The starting design was a 117-residue nanobody directed at a DUF4864 domain-containing protein from Rhodobacterales. All structures were computed, and every judgement about binding rests on a prediction of interface quality, not on a measurement. Residues are numbered sequentially along each chain, not by an antibody scheme.

Target sequence: MRMMVTFGLVAALAVATLGTPAKAQKEPITGVIGAQIEAFQANDMGTAFGFASPNIRALFGTPERFATMVEQGYPMVWRPADVRYLELREVAGNLWQRVMVTDADGDIHMLDYQMIETEAGWKINAVQLIKAPGANV

Starting nanobody: EVQLVESGGGLVQPGGSLRLSCVGSGRTSSILFRGWYRQAPGQEPEFLARILFENFKEYADSVKGRFTISRDLAKSTVYLQMDYLKPEDTAVYYCNAILLGTFEEAWGQGTQVTVSS

In silico complex, binder last:
């Protein structure tokens, strides 16, 4: 009676967690990335900082320091001319959204956004710029 | 996997200068921040400085104005220039890295700095 119910619940939970499709998570994830970019364009650094993960918020401390980092280190997402969302992938238990950005000069950049789900929704935990071999900066 | 190796420590007189180097190897593209800490015997480790970009640096108040962090990406190397050294700067100096995505820390083996007449 109780042992059979316990086994069924454990097995069902394990199967359910493995079956969640990445496609169902993509719209909330790209929504967060897009909303952060819109916040940068609107000079709303408090909102932009709110989309950063707890680790990123702790690391930078204030919206102003975070915004300075983004403007100086990732200018292509500070004021993009166009944003295109490519594949969402799971790598070692982490979700990575590939994003193609066209900057204001028309140059194309490829970025990978690591996304984590928190009690407050999806958050941006890392952004990796994909650069050509030998690039320095 | 990131490996960090410090060098440049040694014995220096009060008021002197040293430049520490930290060479990274392995998956160095996974590094978000690089930094320096020190630990004197019987003390907790003390944060000194960290760098993300040349225009994005932080310093502990105890060393601000005397220590300068910099980097050379082509050599995967971070430097700590230490000027106006005092006996209280005597410690083992460690470099570290905070890794992208995981926020795990990688640490070097340490290099001894001794400020004494």
């Amino acid at each position: 009676m109780r042992m059979m119910v316990t086994f069924g619940l454990v097995a069902a939970l394990a199967v359910a967690t493995l079956g969640t499709p990445a496609k169902a998570q993509k719209e909330p994830i790209t929504g967060v990335i897009g909303a952060q970019i819109e916040a940068f364009q609107a000079n709303d650094m408090g909102t932009a900082f709110g989309f950063a993960s707890p680790n990123i918020r702790a690391l930078f401390g204030t919206p102003e320091r975070f915004a300075t980092m983004v403007e100086q280190g990732y200018p292509m997402v500070w004021r993009p001319a166009d944003v295109r969302y490519l594949e969402l992938r799971e790598v070692a238990g982490n979700l990575w959204q590939r994003v193609m950005v066209t900057d204001a000069d028309g140059d194309i950049h490829m970025l990978d956004y690591q996304m984590i789900e928190t009690e407050a929704g999806w958050k941006i935990n890392a952004v990796q710029l994909i650069k050509a071999p030998g690039a320095n900066v | 996997e990131v490996q960090l190796v410090e060098s440049g420590g040694g014995l220096v007189q009060p008021g002197g200068s040293l430049r520490l180097s930290c060479v990274g190897s392995g998956r160095t593209s996974s590094i978000l921040f690089r930094g320096w800490y020190r630990q004197a015997p019987g003390q907790e480790p003390e944060f000194l400085a960290r760098i993300l970009f040349e225009n994005f640096k932080e310093y502990a108040d105890s060393v601000k104005g005397r220590f300068t962090i910099s980097r050379d990406l082509a050599k995967s190397t971070v430097y700590l220039q230490m000027d106006y050294l005092k006996p209280e700067d005597t410690a083992v100096y460690y470099c570290n890295a905070i890794l992208l995505g995981t926020f795990e820390e990688a640490w070097g083996q340490g290099t001894q700095v001794t400020v004494s007449s």

All three binding loops met the target. In CDR1, Phe33 lay against the target's helical residues Leu59 and Phe60. In CDR2, Leu52 touched the target's Met69, Phe53 its Gly73 and Phe56 its Phe60 and Met69, while Glu58 formed a salt bridge with its Arg65. In CDR3, Leu100 rested on the target's strand residues Ala126 and Gln128, Gly101 made a backbone hydrogen bond to its Asn125, and Phe103 covered its Asn55 and Ile56.

Each step made one mutation in the nanobody and was compared with the template, the best design up to that point.

## Step 1: Phe103 in CDR3

Mutating phenylalanine 103 to arginine weakened the modelled interaction. The ring had packed against the target's Asn55 and Ile56, whereas the variant could not be placed reliably on the target. A flexible, charged side chain was probably a poor cover for the nonpolar Ile56. The template was unchanged.

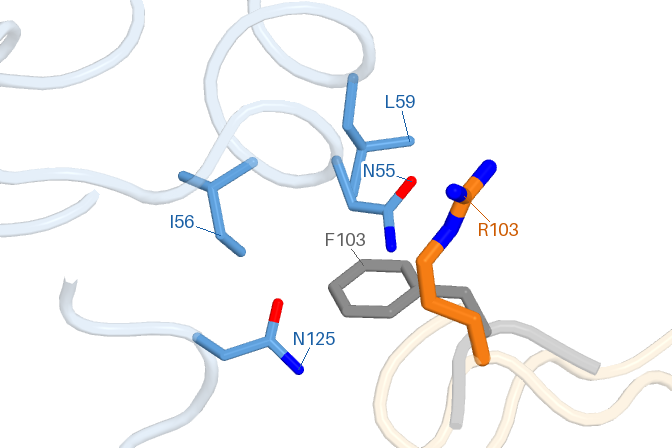
Phenylalanine 103 to arginine, overlaid on the earlier pose near Asn55, Ile56, Leu59 and Asn125, with the old side chain gray, the new one orange and target residues blue. Only one of the repeated predictions is pictured each time, with dashes for its possible hydrogen bonds; the text goes by what most predictions agree on, which may be fewer bonds.

## Step 2: Leu52 in CDR2

With leucine 52 changed to valine, the design ranked worse. Leucine had reached the target's Met69, but the variant's binding position was uncertain. Valine is one carbon shorter and may have fallen short of the methionine. Leucine stayed.

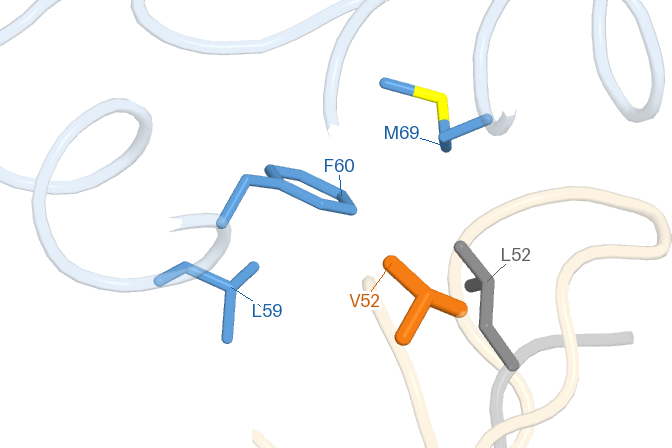
Leucine 52 to valine, with the target's Leu59, Phe60 and Met69.

## Step 3: Phe56 in CDR2

Changing phenylalanine 56 to tyrosine left the modelled interaction about the same. Phenylalanine had contacted the target's Phe60 and Met69; tyrosine kept Met69 and traded Phe60 for Thr68. The added hydroxyl appeared to be tolerated without benefit, and the mutation was not adopted.

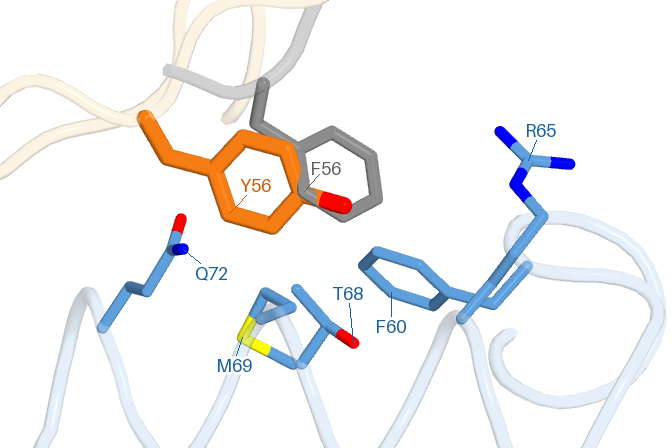
Phenylalanine 56 to tyrosine, with the target's Phe60, Arg65, Thr68, Met69 and Gln72.

## Step 4: Leu100 in CDR3

Leucine 100 to methionine made no real difference to the ranking. Both side chains lay on the target's Ala126 and Gln128. Methionine, similar in volume and flexible, could presumably fill the same space. The template kept leucine.

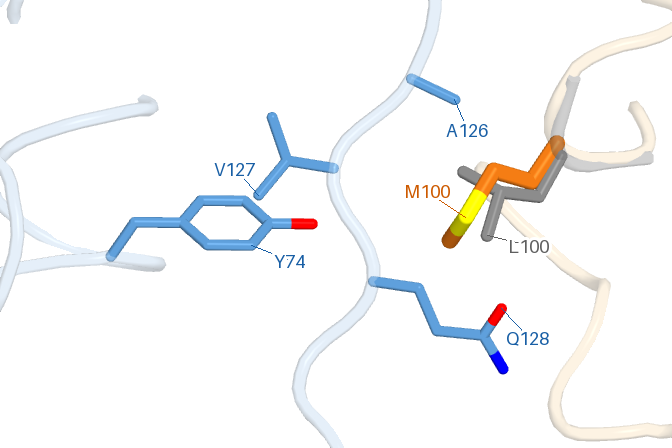
Leucine 100 to methionine, with the target's Tyr74, Ala126, Val127 and Gln128.

## Step 5: Ser30 in CDR1

The modelled interaction became much stronger when serine 30 was mutated to proline. Serine had made no consistent contact, while the proline ring sat against the target's Gln128. That addition alone seems small for so large a change. Proline also restricts the backbone, and may have held CDR1 in a shape suited to the target. This variant became the template.

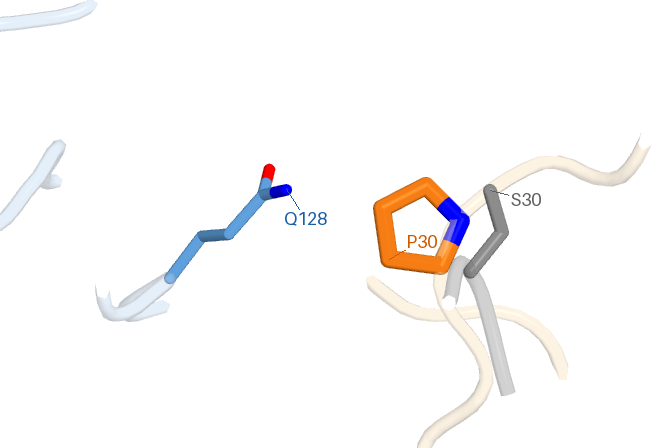
Serine 30 to proline, beside the target's Gln128.

## Step 6: Phe53 in CDR2

Replacing phenylalanine 53 with asparagine gave a design that ranked better. In the current template, the ring had lain across the target's Met69, Gly73 and Tyr74. Asparagine gave up that packing and hydrogen-bonded to the backbone of Gly73. Backbone groups near the end of a helix often lack partners, which may be why a small amide suited this spot. Asn53 joined Pro30 in the template.

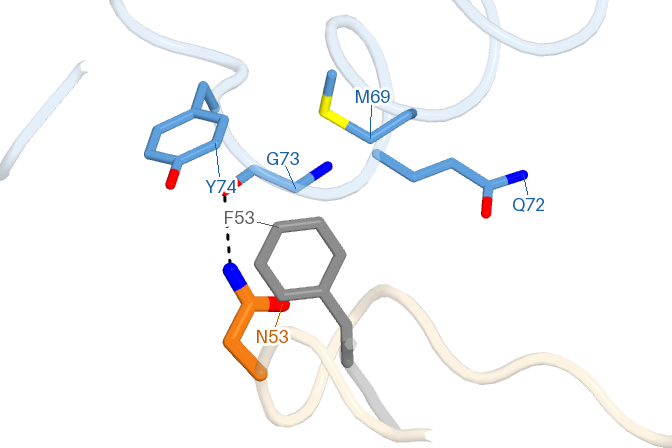
Phenylalanine 53 to asparagine, with the target's Met69, Gln72, Gly73 and Tyr74.

## Step 7: Leu100 in CDR3

The mutation of leucine 100 to phenylalanine ranked far worse. Leucine had packed on the target's Ala126 and Gln128. The ring kept Ala126, left Gln128 and met Ile56 and Val127, and the nanobody shifted on the target. A site that accepted methionine apparently could not take a broad, rigid ring without disturbing the pose. The mutation was dropped.

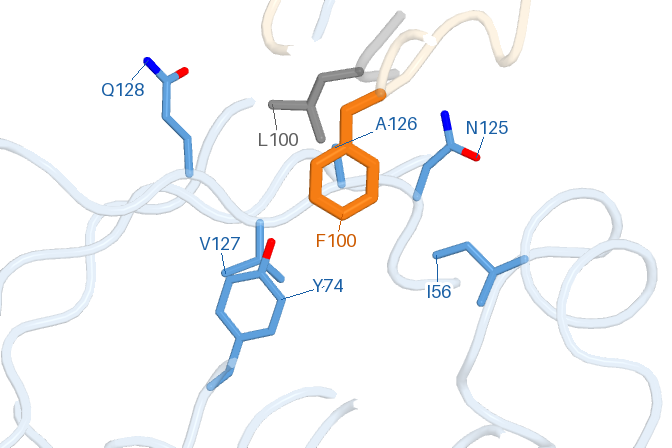
Leucine 100 to phenylalanine, with the target's Ile56, Tyr74 and Asn125 through Gln128.

## Step 8: Leu32 in CDR1

Leucine 32 to phenylalanine strengthened the modelled interaction. Leucine had only grazed the target's Leu59 and Tyr74, whereas phenylalanine packed against Leu59 and Phe60, the same pair contacted by the neighbouring Phe33. The larger side chain probably filled space left open over this hydrophobic patch. The template now carried Pro30, Phe32 and Asn53.

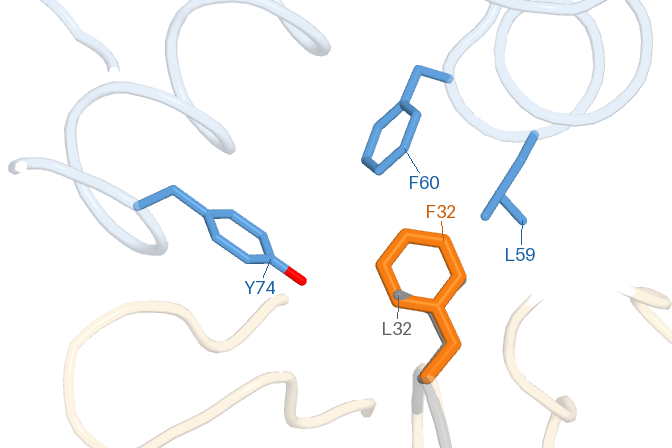
Leucine 32 to phenylalanine, with the target's Leu59, Phe60 and Tyr74.

## Step 9: Gly101 in CDR3

After glycine 101 was changed to threonine, the design ranked about level with the template. The backbone hydrogen bond to the target's Asn125 persisted, and the new side chain touched its Trp96 and Gln114. The added contacts brought no evident gain, suggesting that this position contributed mainly through its backbone. Glycine was retained.

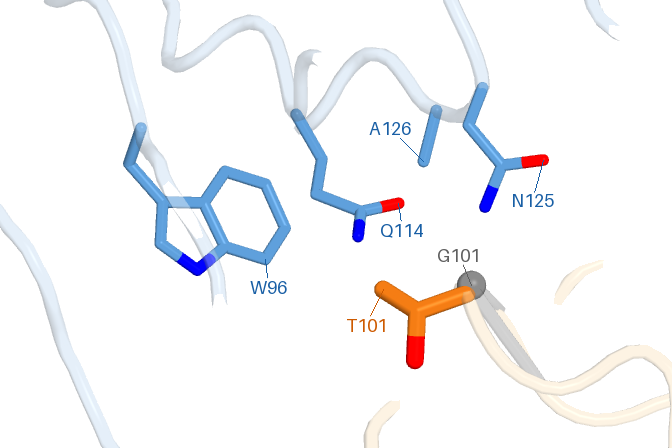
Glycine 101 to threonine, with the target's Trp96, Gln114, Asn125 and Ala126.

## Step 10: Asn53 in CDR2

Asparagine 53 to glycine made the modelled interaction weaker. The hydrogen bond to the backbone of the target's Gly73 disappeared, leaving only a glancing contact. This suggested that asparagine offered something through its amide, beyond simply being smaller than the original ring. Asn53 remained.

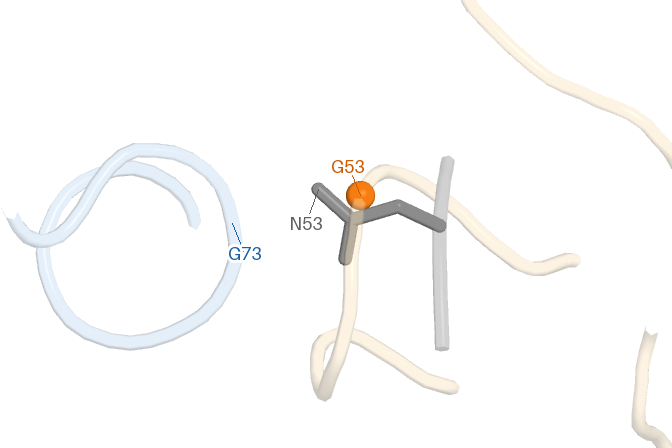
Asparagine 53 to glycine, beside the target's Gly73.

## Step 11: Phe56 in CDR2

Substituting phenylalanine 56 with glutamate left the modelled interaction much weaker. In this template the ring contacted the target's Phe60, Thr68, Met69 and Gln72. Glutamate found no lasting partner, and the nanobody took a different pose. Losing the ring and bringing a charge to a largely nonpolar surface probably both counted against it. The template stood.

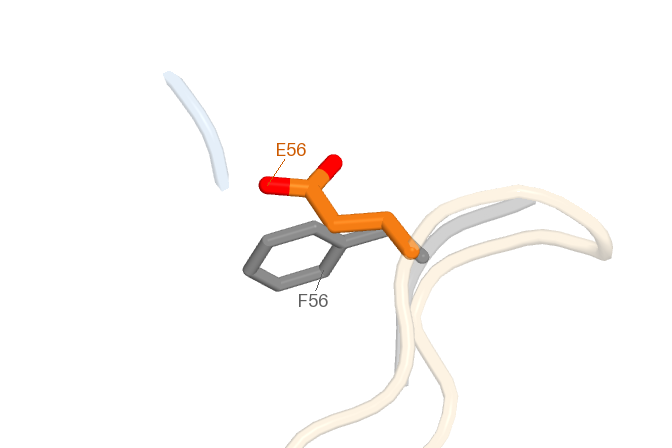
Phenylalanine 56 to glutamate, with the earlier binder overlaid on the variant's pose and no target residue near enough to draw.

## Step 12: Asn55 in CDR2

The design ranked worse with the nanobody's asparagine 55 mutated to leucine. Asparagine had brushed the target's Gln72, and leucine packed on its Pro75 instead. The contacts did not explain the decline, although asparagine often supports tight turns and may have done so in this loop. It was kept.

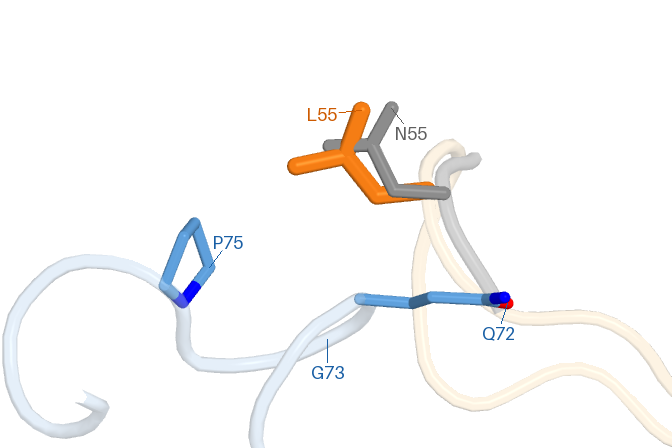
Asparagine 55 to leucine, with the target's Gln72, Gly73 and Pro75.

## Step 13: Phe56 in CDR2

A change from phenylalanine 56 to methionine ranked far worse. Methionine held on to the target's Met69 and Gln72 but lost Phe60 and Thr68. Hydrophobicity alone therefore seemed insufficient, as a slender chain could not cover what a flat ring had. The mutation was not carried forward.

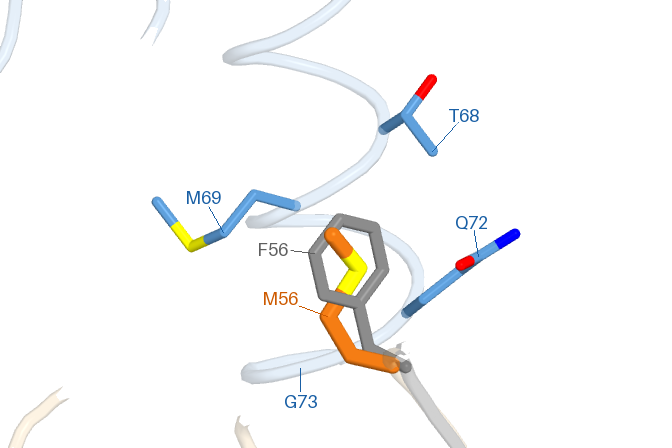
Phenylalanine 56 to methionine, with the earlier binder overlaid on the variant's pose near the target's Thr68, Met69, Gln72 and Gly73.

## Step 14: Leu100 in CDR3

Exchanging leucine 100 for isoleucine weakened the modelled interaction. Packing against the target's Ala126 and Gln128 dwindled to light contact. Isoleucine has the same volume but branches nearer the backbone, which likely put its bulk where it could not meet the strand as leucine and methionine had. Leucine stayed in the template.

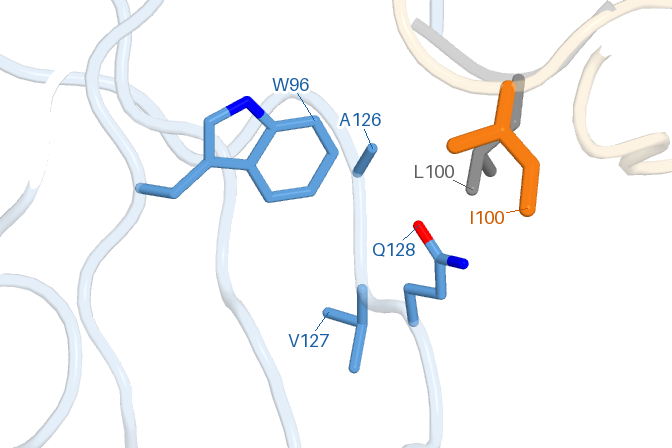
Leucine 100 to isoleucine, with the target's Trp96, Ala126, Val127 and Gln128.

## Step 15: Phe32 in CDR1

Phenylalanine 32 to methionine produced a variant that ranked worse. Methionine still lay on the target's Leu59 but no longer on Phe60, and the nanobody's Leu52 lost its contact with the target's Gly73. Like leucine before it, methionine missed Phe60, suggesting that a ring was better able to span the patch. Phe32 was retained.

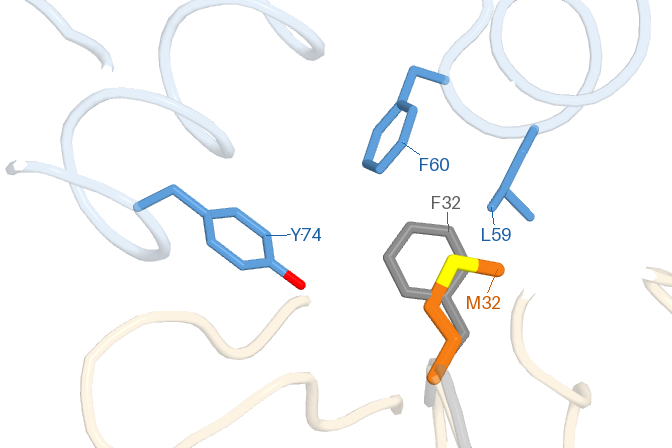
Phenylalanine 32 to methionine, with the target's Leu59, Phe60 and Tyr74.

## Step 16: Phe33 in CDR1

When phenylalanine 33 became tryptophan, the modelled interaction was weaker. Both rings packed on the target's Leu59 and Phe60, and in the variant the nanobody's Phe103 also reached Leu59. These contacts gave no clear reason for the result; the larger indole may have crowded an already filled site. The template did not change.

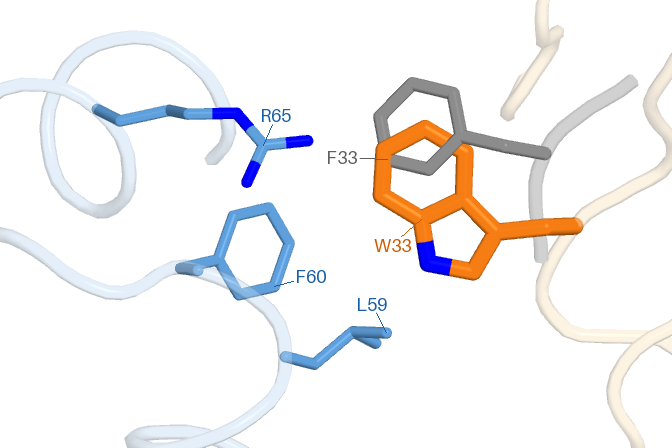
Phenylalanine 33 to tryptophan, with the target's Leu59, Phe60 and Arg65.

## Step 17: Phe56 in CDR2

Mutating phenylalanine 56 to valine greatly weakened the modelled interaction. Valine touched only the target's Thr68, giving up Phe60, Met69 and Gln72, and the nanobody's Leu52 came away from the target's Gly73. Among the replacements at this position only tyrosine had held its rank, which pointed to a need for an aromatic ring. Phenylalanine stayed.

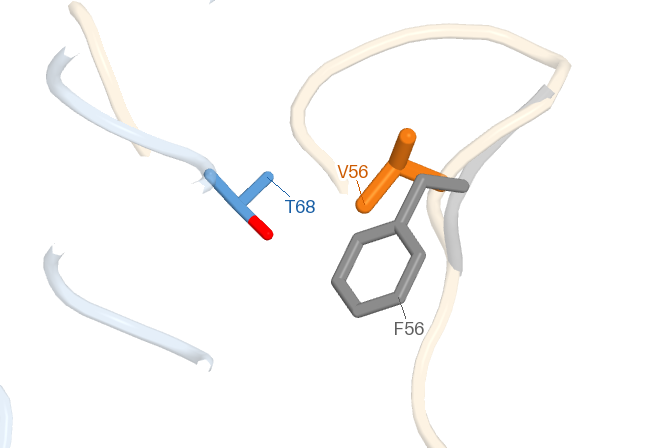
Phenylalanine 56 to valine, with the earlier binder overlaid on the variant's pose beside the target's Thr68.

## The final design

The best design was the template established at step 8, with serine 30 to proline, leucine 32 to phenylalanine and phenylalanine 53 to asparagine. It ranked far better than the starting nanobody, and its interface was predicted with confidence.

Final nanobody: EVQLVESGGGLVQPGGSLRLSCVGSGRTSPIFFRGWYRQAPGQEPEFLARILNENFKEYADSVKGRFTISRDLAKSTVYLQMDYLKPEDTAVYYCNAILLGTFEEAWGQGTQVTVSS

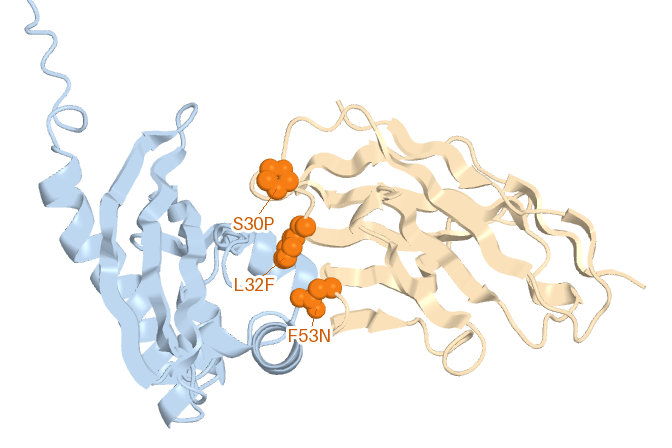
The whole final complex, with the target pale blue, the nanobody pale orange and the side chains that differ from the start as orange spheres.

## What the predictions favored

The predictions favored aromatic rings over the target's hydrophobic helical surface: phenylalanine at binder positions 32 and 33 against Leu59 and Phe60, and at position 56 against Phe60, Thr68, Met69 and Gln72. Tyrosine served about as well at 56 in the starting design. Leu52 on the target's Met69 and Phe103 on its Asn55 and Ile56 extended this packing, and Asn53 supplied a hydrogen bond to its Gly73 backbone.

Along the target's strand, they favored proline at binder position 30 against Gln128, leucine or methionine at 100, and glycine or threonine at 101, both of which kept the backbone bond to Asn125. The binder's Glu58 paired with the target's Arg65, while its Arg50 placed a like charge nearby; neither was tested.

The predictions argued against glutamate at 56 and arginine at 103, non-aromatic residues at 32 and 56, valine at 52, and glycine or phenylalanine at 53. Added hydrophobic bulk was no general remedy, since tryptophan at 33, leucine at 55 and phenylalanine at 100 all ranked worse, as did the differently branched isoleucine at 100. The modelled target preferred side chains matched in shape to each site.